Engineer: Which surface of the target, the Clp protease adaptor ClpS from Acuticoccus, does this 71-residue minibinder cover?

The target sequence: MTTDTTATPELKTATKPKAERPKLHKVLLLNDDYTPREFVVRVLKAVFRIGGETAHTIMMTAHQKGACVVSVYPAQVAETKANEANAMAQDAGHPLQFTTEPEE

The starting binder: SDDEEEKEERLEAYLEIFRQMIAQYGGEDARERLEELREEFVKEFRAAETEEEQEEVLAAYLEAFIYQASQ

The predicted pose of the binder on its target:
């Protein structure tokens, strides 16, 4: 049987003095007064699986505050998704940009 | 070797946990986000060389799973 794998529960990792990650990263949408709103919604849906009211809220927040958190992922996934979203924008000729930064 | 077998056995146990978490969600977008995370988890877990690195990968993806499931 696989009983020796029972040492995986959070119990032992919660007390270790290691760094307090996991290393999650935010993906941020930067404000952009030039990219059509429908295109931004399309990117949020296609790359991030975020649509409807949430997508519009993200766009409005970025407009009001300069940036808005789109989602949070492990570092490699966040980088990949930001690159995909930025590539879509560049291919369509829009200045839309997404960035990543560590959560915290 | 025994280390590689134990690593794969642990991976299968973790995947069952993720599978159960995904099954609790009915929304297509949420389920697809979680499936994508699961696929990336497998890649990074297998690439991790030490148990400590493997535990760090698990912790990161579990936390990301919980975040994405709450959206």
């Amino acid at each position: 049987m696989t009983t020796d794998t029972t040492a995986t529960p959070e119990l032992k990792t919660a007390t270790k003095p290691k760094a307090e990650r996991p290393k999650l990263h935010k993906v941020l949408l930067l404000n952009d007064d030039y990219t059509p709103r429908e295109f931004v919604v399309r990117v949020l849906k296609a790359v991030f699986r975020i649509g409807g009211e949430t997508a519009h809220t993200i766009m409005m927040t970025a407009h009001q505050k300069g940036a808005c958190v789109v989602s949070v992922y492990p570092a490699q996934v966040a980088e990949t998704k930001a690159n995909e979203a930025n590539a879509m924008a560049q291919d369509a000729g829009h200045p839309l940009q997404f960035t990543t930064e560590p959560e915290e | 070797s025994d280390d590689e077998e134990e690593k794969e056995e642990r991976l299968e146990a973790y995947l069952e946990i993720f599978r159960q978490m995904i099954a609790q969600y009915g929304g297509e977008d949420a389920r697809e986000r979680l499936e994508e995370l699961r696929e990336e988890f497998v890649k990074e877990f297998r690439a991790a060389e030490t148990e400590e690195e493997q535990e760090e990968v698990l912790a990161a993806y579990l936390e990301a799973f919980i975040y994405q499931a709450s959206q």

Analyst: Mainly a strand from Ser71 to Tyr73, the adjoining Pro74 and the helix after it, plus loops around Pro22 and Arg49. The binder faces this surface with its second and third helices. Every structure and outcome here is computed, with no experimental confirmation. Each design mutates the template, meaning the best binder so far.

Engineer: Does Glu40Arg, in the binder's second helix, damage the interface?

Analyst: Yes, binding is predicted to suffer badly. Glu40 rests against the target's Val77, whereas the arginine design has no reliable placement. A long, positive side chain may be unwelcome so near the target's Lys81.

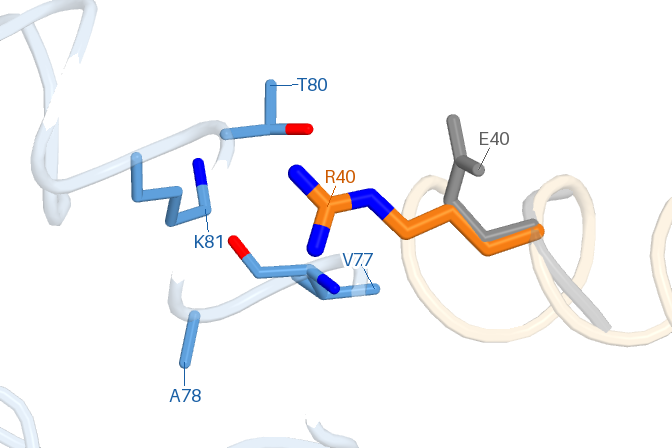
Glu40Arg laid onto the template's pose near Val77 and Lys81, with the old side chain gray, the new one orange and target residues blue. Throughout, dashed lines are the polar contacts of just the one model drawn; the text counts only contacts that most of the models share.

Engineer: Would you expect Tyr61Val, in the third helix, to loosen the hold?

Analyst: Yes, the predicted hold loosens sharply. Tyr61 lies against the target's Pro74 and Val77, and with valine the binder's position becomes uncertain. Valine is probably too short to cover that nonpolar patch.

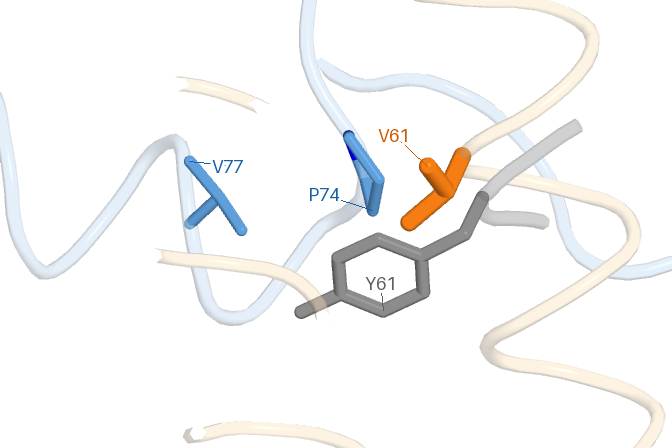
Tyr61Val with the target's Pro74 and Val77.

Engineer: Can Tyr67Arg, further along that helix, out-bind the template?

Analyst: No, it is predicted to fall far short. Tyr67 covers the target's Ser71 and Val72, while arginine leaves no dependable binding arrangement. A flexible, charged chain seems a poor substitute for a flat ring against this strand.

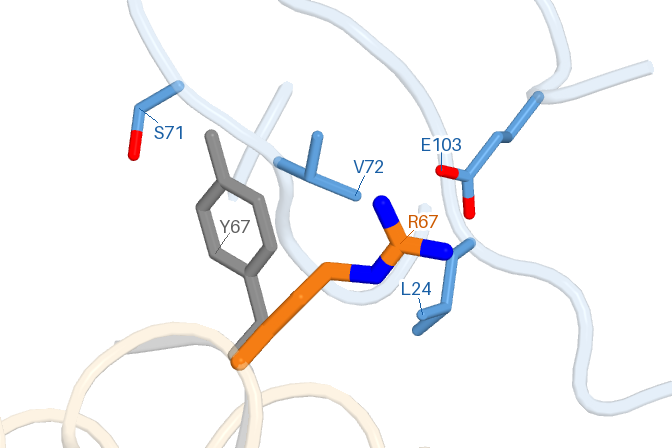
Tyr67Arg laid onto the template's pose near the target's Leu24, Ser71, Val72 and Glu103.

Engineer: Does Glu9Leu, in the first helix, harm the interface?

Analyst: No, predicted binding holds about level. Glu9 only grazes the target's Thr2 and Thr5, and leucine finds no lasting partner. The binder shifts and its Ala60 loses contact with the target's Pro22, at no evident cost. The template stays.

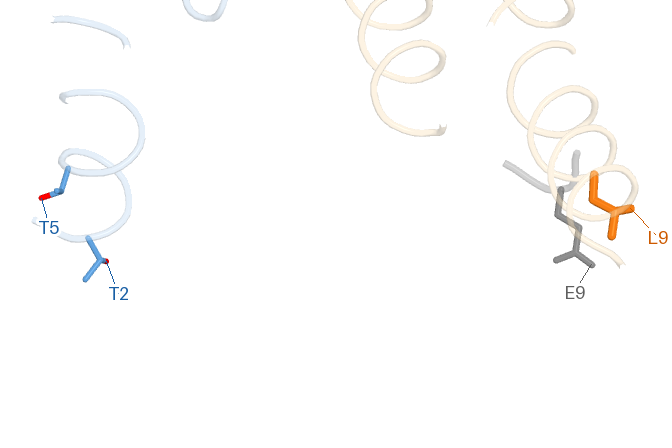
Glu9Leu with the target's Thr2 and Thr5.

Engineer: Would Glu36Lys, in the second helix, weaken the grip?

Analyst: Yes, the modelled grip weakens greatly. Glu36 forms a salt bridge with the target's Lys81, and the lysine design cannot be placed with confidence. Reversing the charge presumably turns attraction into repulsion.

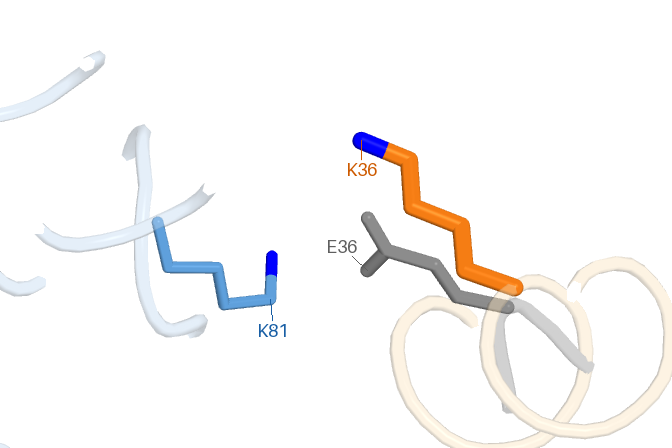
Glu36Lys laid onto the template's pose beside the target's Lys81.

Engineer: Can Tyr61Phe bind better than the template?

Analyst: No, its predicted binding is much poorer. Phenylalanine still meets the target's Pro74 and Val77, though the binder shifts. The missing hydroxyl may matter, but the contacts do not show why.

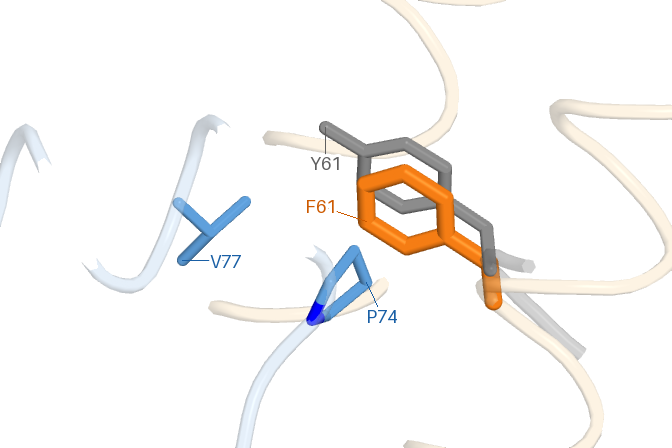
Tyr61Phe with the target's Pro74 and Val77.

Engineer: Does Glu56Gly, in the third helix, damage the interface?

Analyst: No, it is predicted to benefit binding, and this design becomes the template. Glu56 has no stable target contact, while glycine just brushes the target's Pro22. The binder shifts, its Asp29 gaining a salt bridge with the target's Arg49 and its Ala64 reaching the target's Leu24. Removing the side chain may let it settle better.

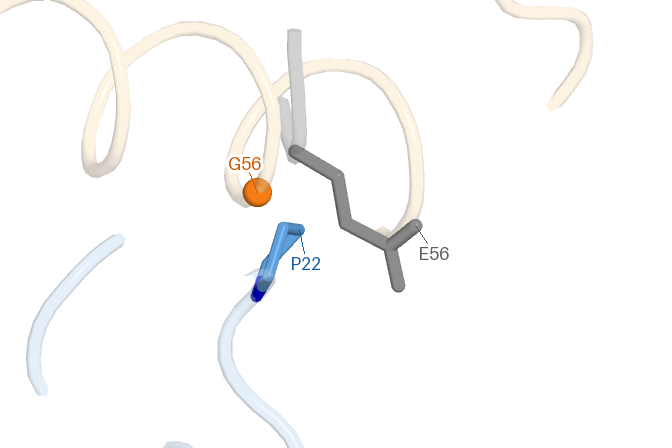
Glu56Gly with the target's Pro22.

Engineer: Would you expect Gln68His, near that helix's end, to loosen the hold?

Analyst: Yes, the computed hold is far looser. Gln68 hydrogen-bonds to the target's Ser71 and Val72 backbone and leans on its Tyr73. Histidine keeps only the backbone bond, perhaps because its ring cannot mimic the amide's geometry. The binder shifts, and although its Glu36 reaches the target's Arg49, it loses the Asp29 bridge and Tyr67's contact with the target's Ser71.

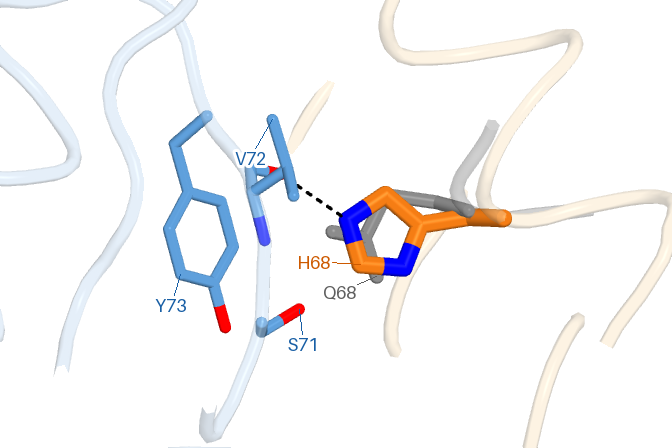
Gln68His with the target's Ser71, Val72 and Tyr73.

Engineer: Can Ile17Val, in the first helix, out-bind the template?

Analyst: No, the prediction is roughly a tie, so the template stays. Neither side chain touches the target consistently. The binder shifts and its Asp29 bridge disappears, suggesting that this bridge alone is not decisive.

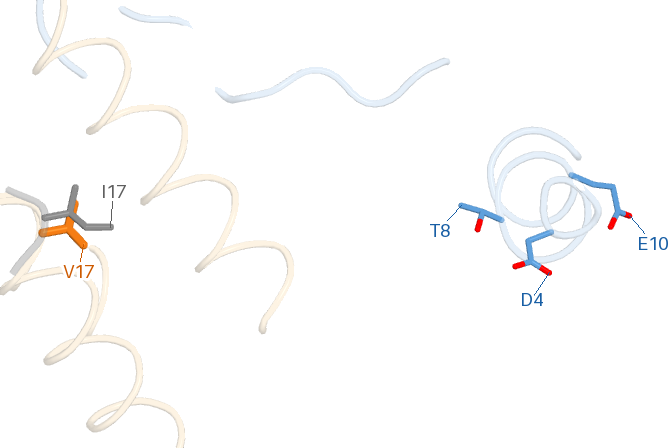
Ile17Val with the target's Asp4, Thr8 and Glu10.

Engineer: Does Ala60Val, in the third helix, hurt the interface?

Analyst: No, predicted binding improves, and valine joins the template. Alanine only skims the target's Pro22, Leu24 and Pro74, whereas valine nestles against all three and Lys23. Filling that space apparently outweighs what goes as the binder shifts: its Glu63 salt bridge to the target's Arg21, and its Ala64 contact with the target's Leu24.

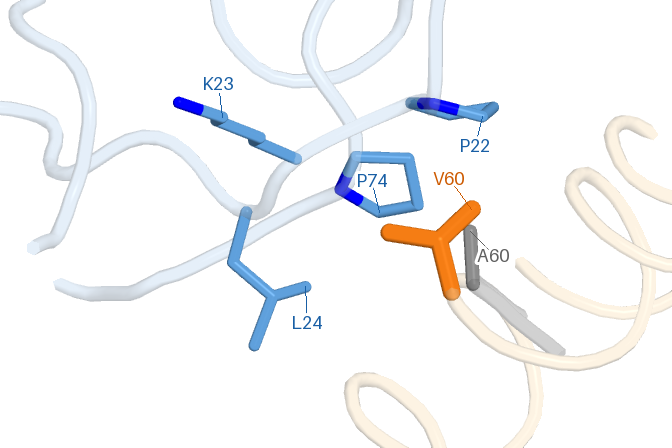
Ala60Val with the target's Pro22, Lys23, Leu24 and Pro74.

Engineer: Would Glu63Thr, a turn further on, loosen the hold?

Analyst: Yes, it is expected to loosen considerably. Both side chains touch the target's Leu24, but with threonine the binder's Val60 no longer does. A short, branched residue may disturb the fit of its neighbor.

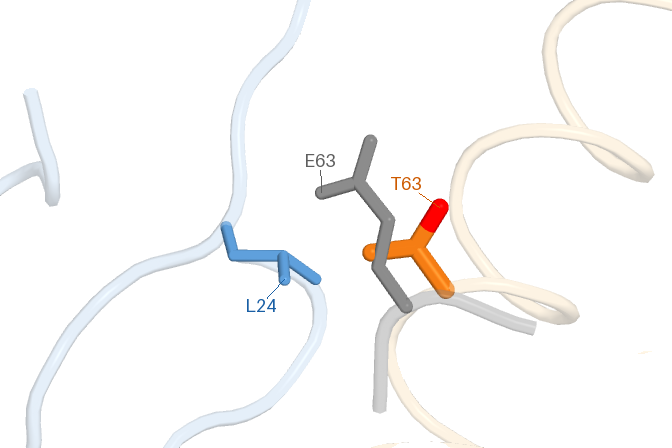
Glu63Thr with the target's Leu24.

Engineer: With Val60 in place, can Gln68His out-bind the template?

Analyst: No, it falls short in the prediction. Histidine keeps the bond to the target's Val72 backbone and, this time, contact with Tyr73, but again loses the Ser71 hydrogen bond. The binder's Tyr67 also leaves that serine, and its Glu32 leaves the target's Arg49. Both histidine designs point to Ser71 as an important partner.

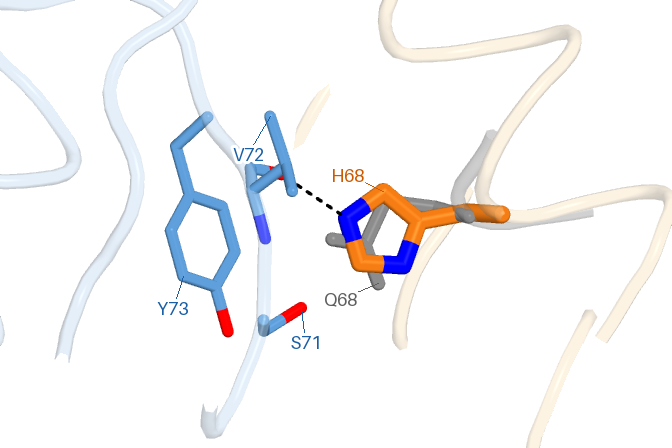
Gln68His with the target's Ser71, Val72 and Tyr73.

Engineer: Does Arg33Gln, in the second helix, damage the interface?

Analyst: Yes, binding likely suffers heavily. Arg33 lies along the target's Arg49 and hydrogen-bonds to its backbone. Glutamine keeps the contact but bonds to the target's Phe48 backbone instead, apparently a poorer anchor.

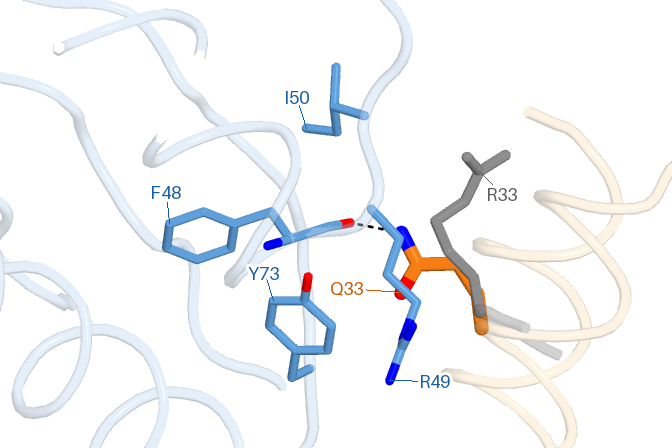
Arg33Gln with the target's Phe48, Arg49, Ile50 and Tyr73.

Engineer: Would you expect Ala59Asp, in the third helix, to weaken the grip?

Analyst: No, the predicted grip is about unchanged, and the template stays. Alanine has no regular partner, while aspartate forms a salt bridge with the target's Arg21. At the interface's edge, that pairing may only repay the cost of displacing water.

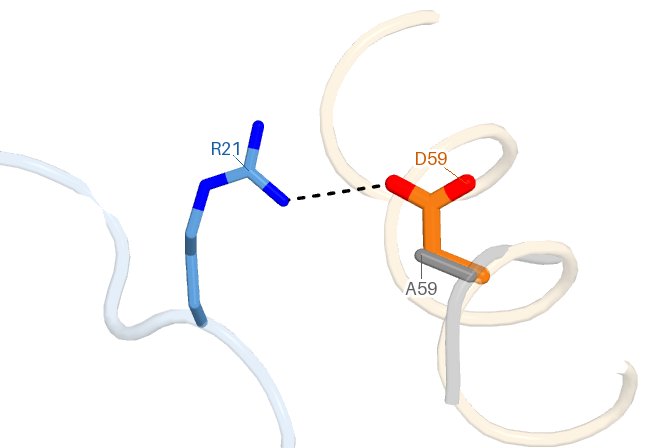
Ala59Asp with the target's Arg21.

Engineer: Can Arg33Ser out-bind the template?

Analyst: No, it is predicted to trail by a wide margin. Serine loses arginine's hydrogen bond to the target's Arg49 backbone and makes only glancing contact with the target's Phe48, Arg49 and Tyr73. It probably lacks the reach.

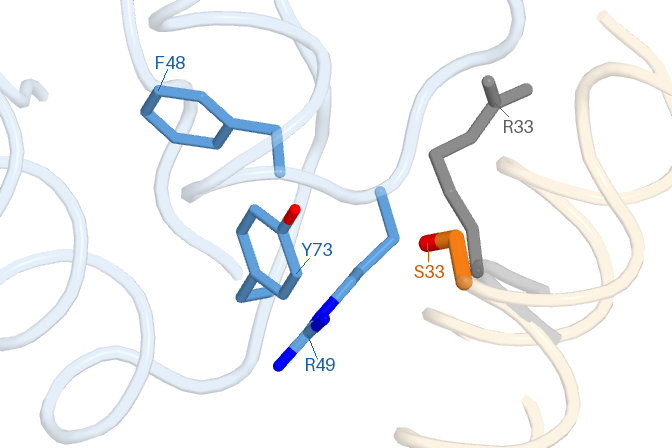
Arg33Ser with the template laid onto the new pose, near the target's Phe48, Arg49 and Tyr73.

Engineer: Does Tyr61Ile harm the interface?

Analyst: Yes, modelled binding suffers severely. Isoleucine keeps the target's Pro74 but loses its Val77, and the binder's Glu44 parts from the target's Gln76. Taken with valine and phenylalanine, this suggests that nonpolar character alone cannot replace tyrosine.

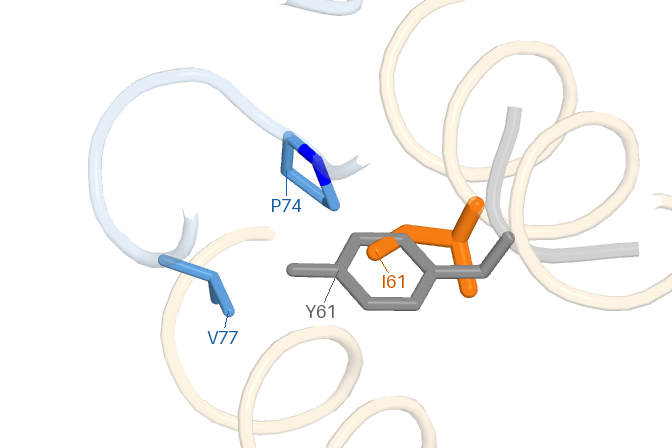
Tyr61Ile with the target's Pro74 and Val77.

Engineer: Would Glu40Ala loosen the hold?

Analyst: No, the predicted hold tightens, making this the template. Glutamate presses against the target's Val77, while alanine touches it only lightly. The contacts do not explain the gain, but given the arginine result, a long, charged side chain may be a burden beside this valine.

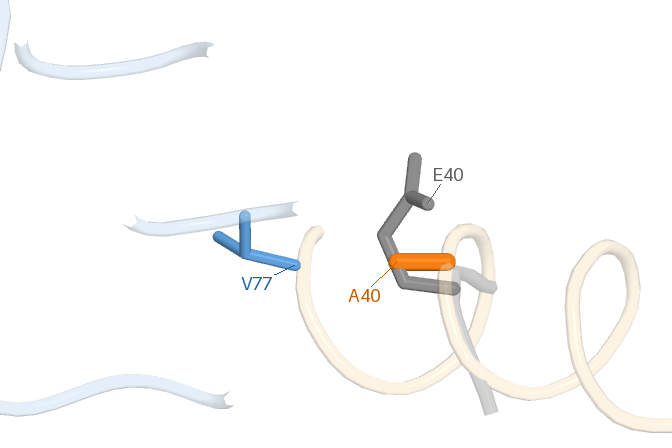
Glu40Ala with the target's Val77.

Engineer: With Ala40 in place, can Arg33Gln out-bind the template?

Analyst: No, predicted binding is weaker. Glutamine still touches the target's Arg49 and hydrogen-bonds to its Tyr73 and Phe48 backbone. However, the Arg49 backbone bond goes, as with every replacement here, and so does the binder's Asp29 bridge. The choice of partner seems to matter more than the number of bonds.

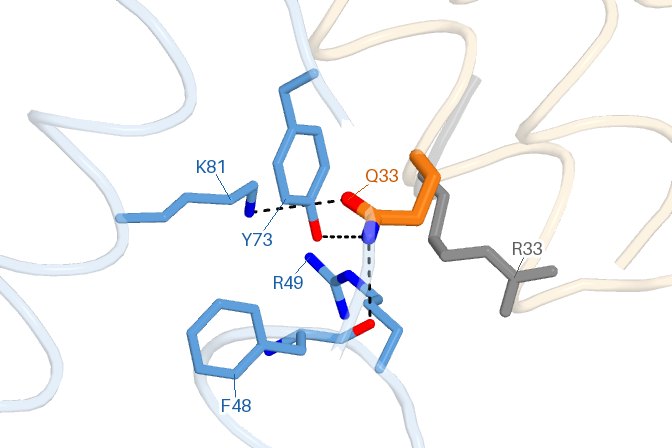
Arg33Gln with the target's Phe48, Arg49, Tyr73 and Lys81.

Engineer: Which design is best overall?

Analyst: The one carrying Glu56Gly, Ala60Val and Glu40Ala. It has a confidently modelled interface and is predicted to bind far better than the start.

Its sequence: SDDEEEKEERLEAYLEIFRQMIAQYGGEDARERLEELREAFVKEFRAAETEEEQEGVLAVYLEAFIYQASQ

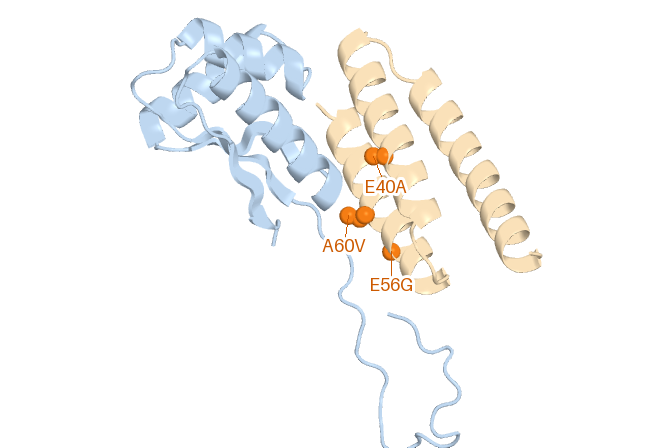
The final complex, with the target pale blue, the binder pale orange and side chains that differ from the start as orange spheres.

Engineer: What does this target want from a binder?

Analyst: On the binder's third helix, the predictions favor Tyr61 over the target's Pro74 and Val77, Tyr67 along its strand, and Gln68 bonding to its Ser71 and Val72 backbone. They also favor compact, nonpolar Val60 among the target's Pro22, Leu24 and Pro74, with the longer Glu63 alongside.

On the second helix, they favor Arg33 reaching the target's Arg49 backbone and acidic Glu36 facing its Lys81. Less side chain is preferred at binder positions 40 and 56, while the mutations at 9, 17 and 59 make little difference.

The predictions argue against positive charge at binder positions 36 and 40, shorter side chains at 33 and 63, histidine at 68, and replacing either interface tyrosine, even with phenylalanine at 61.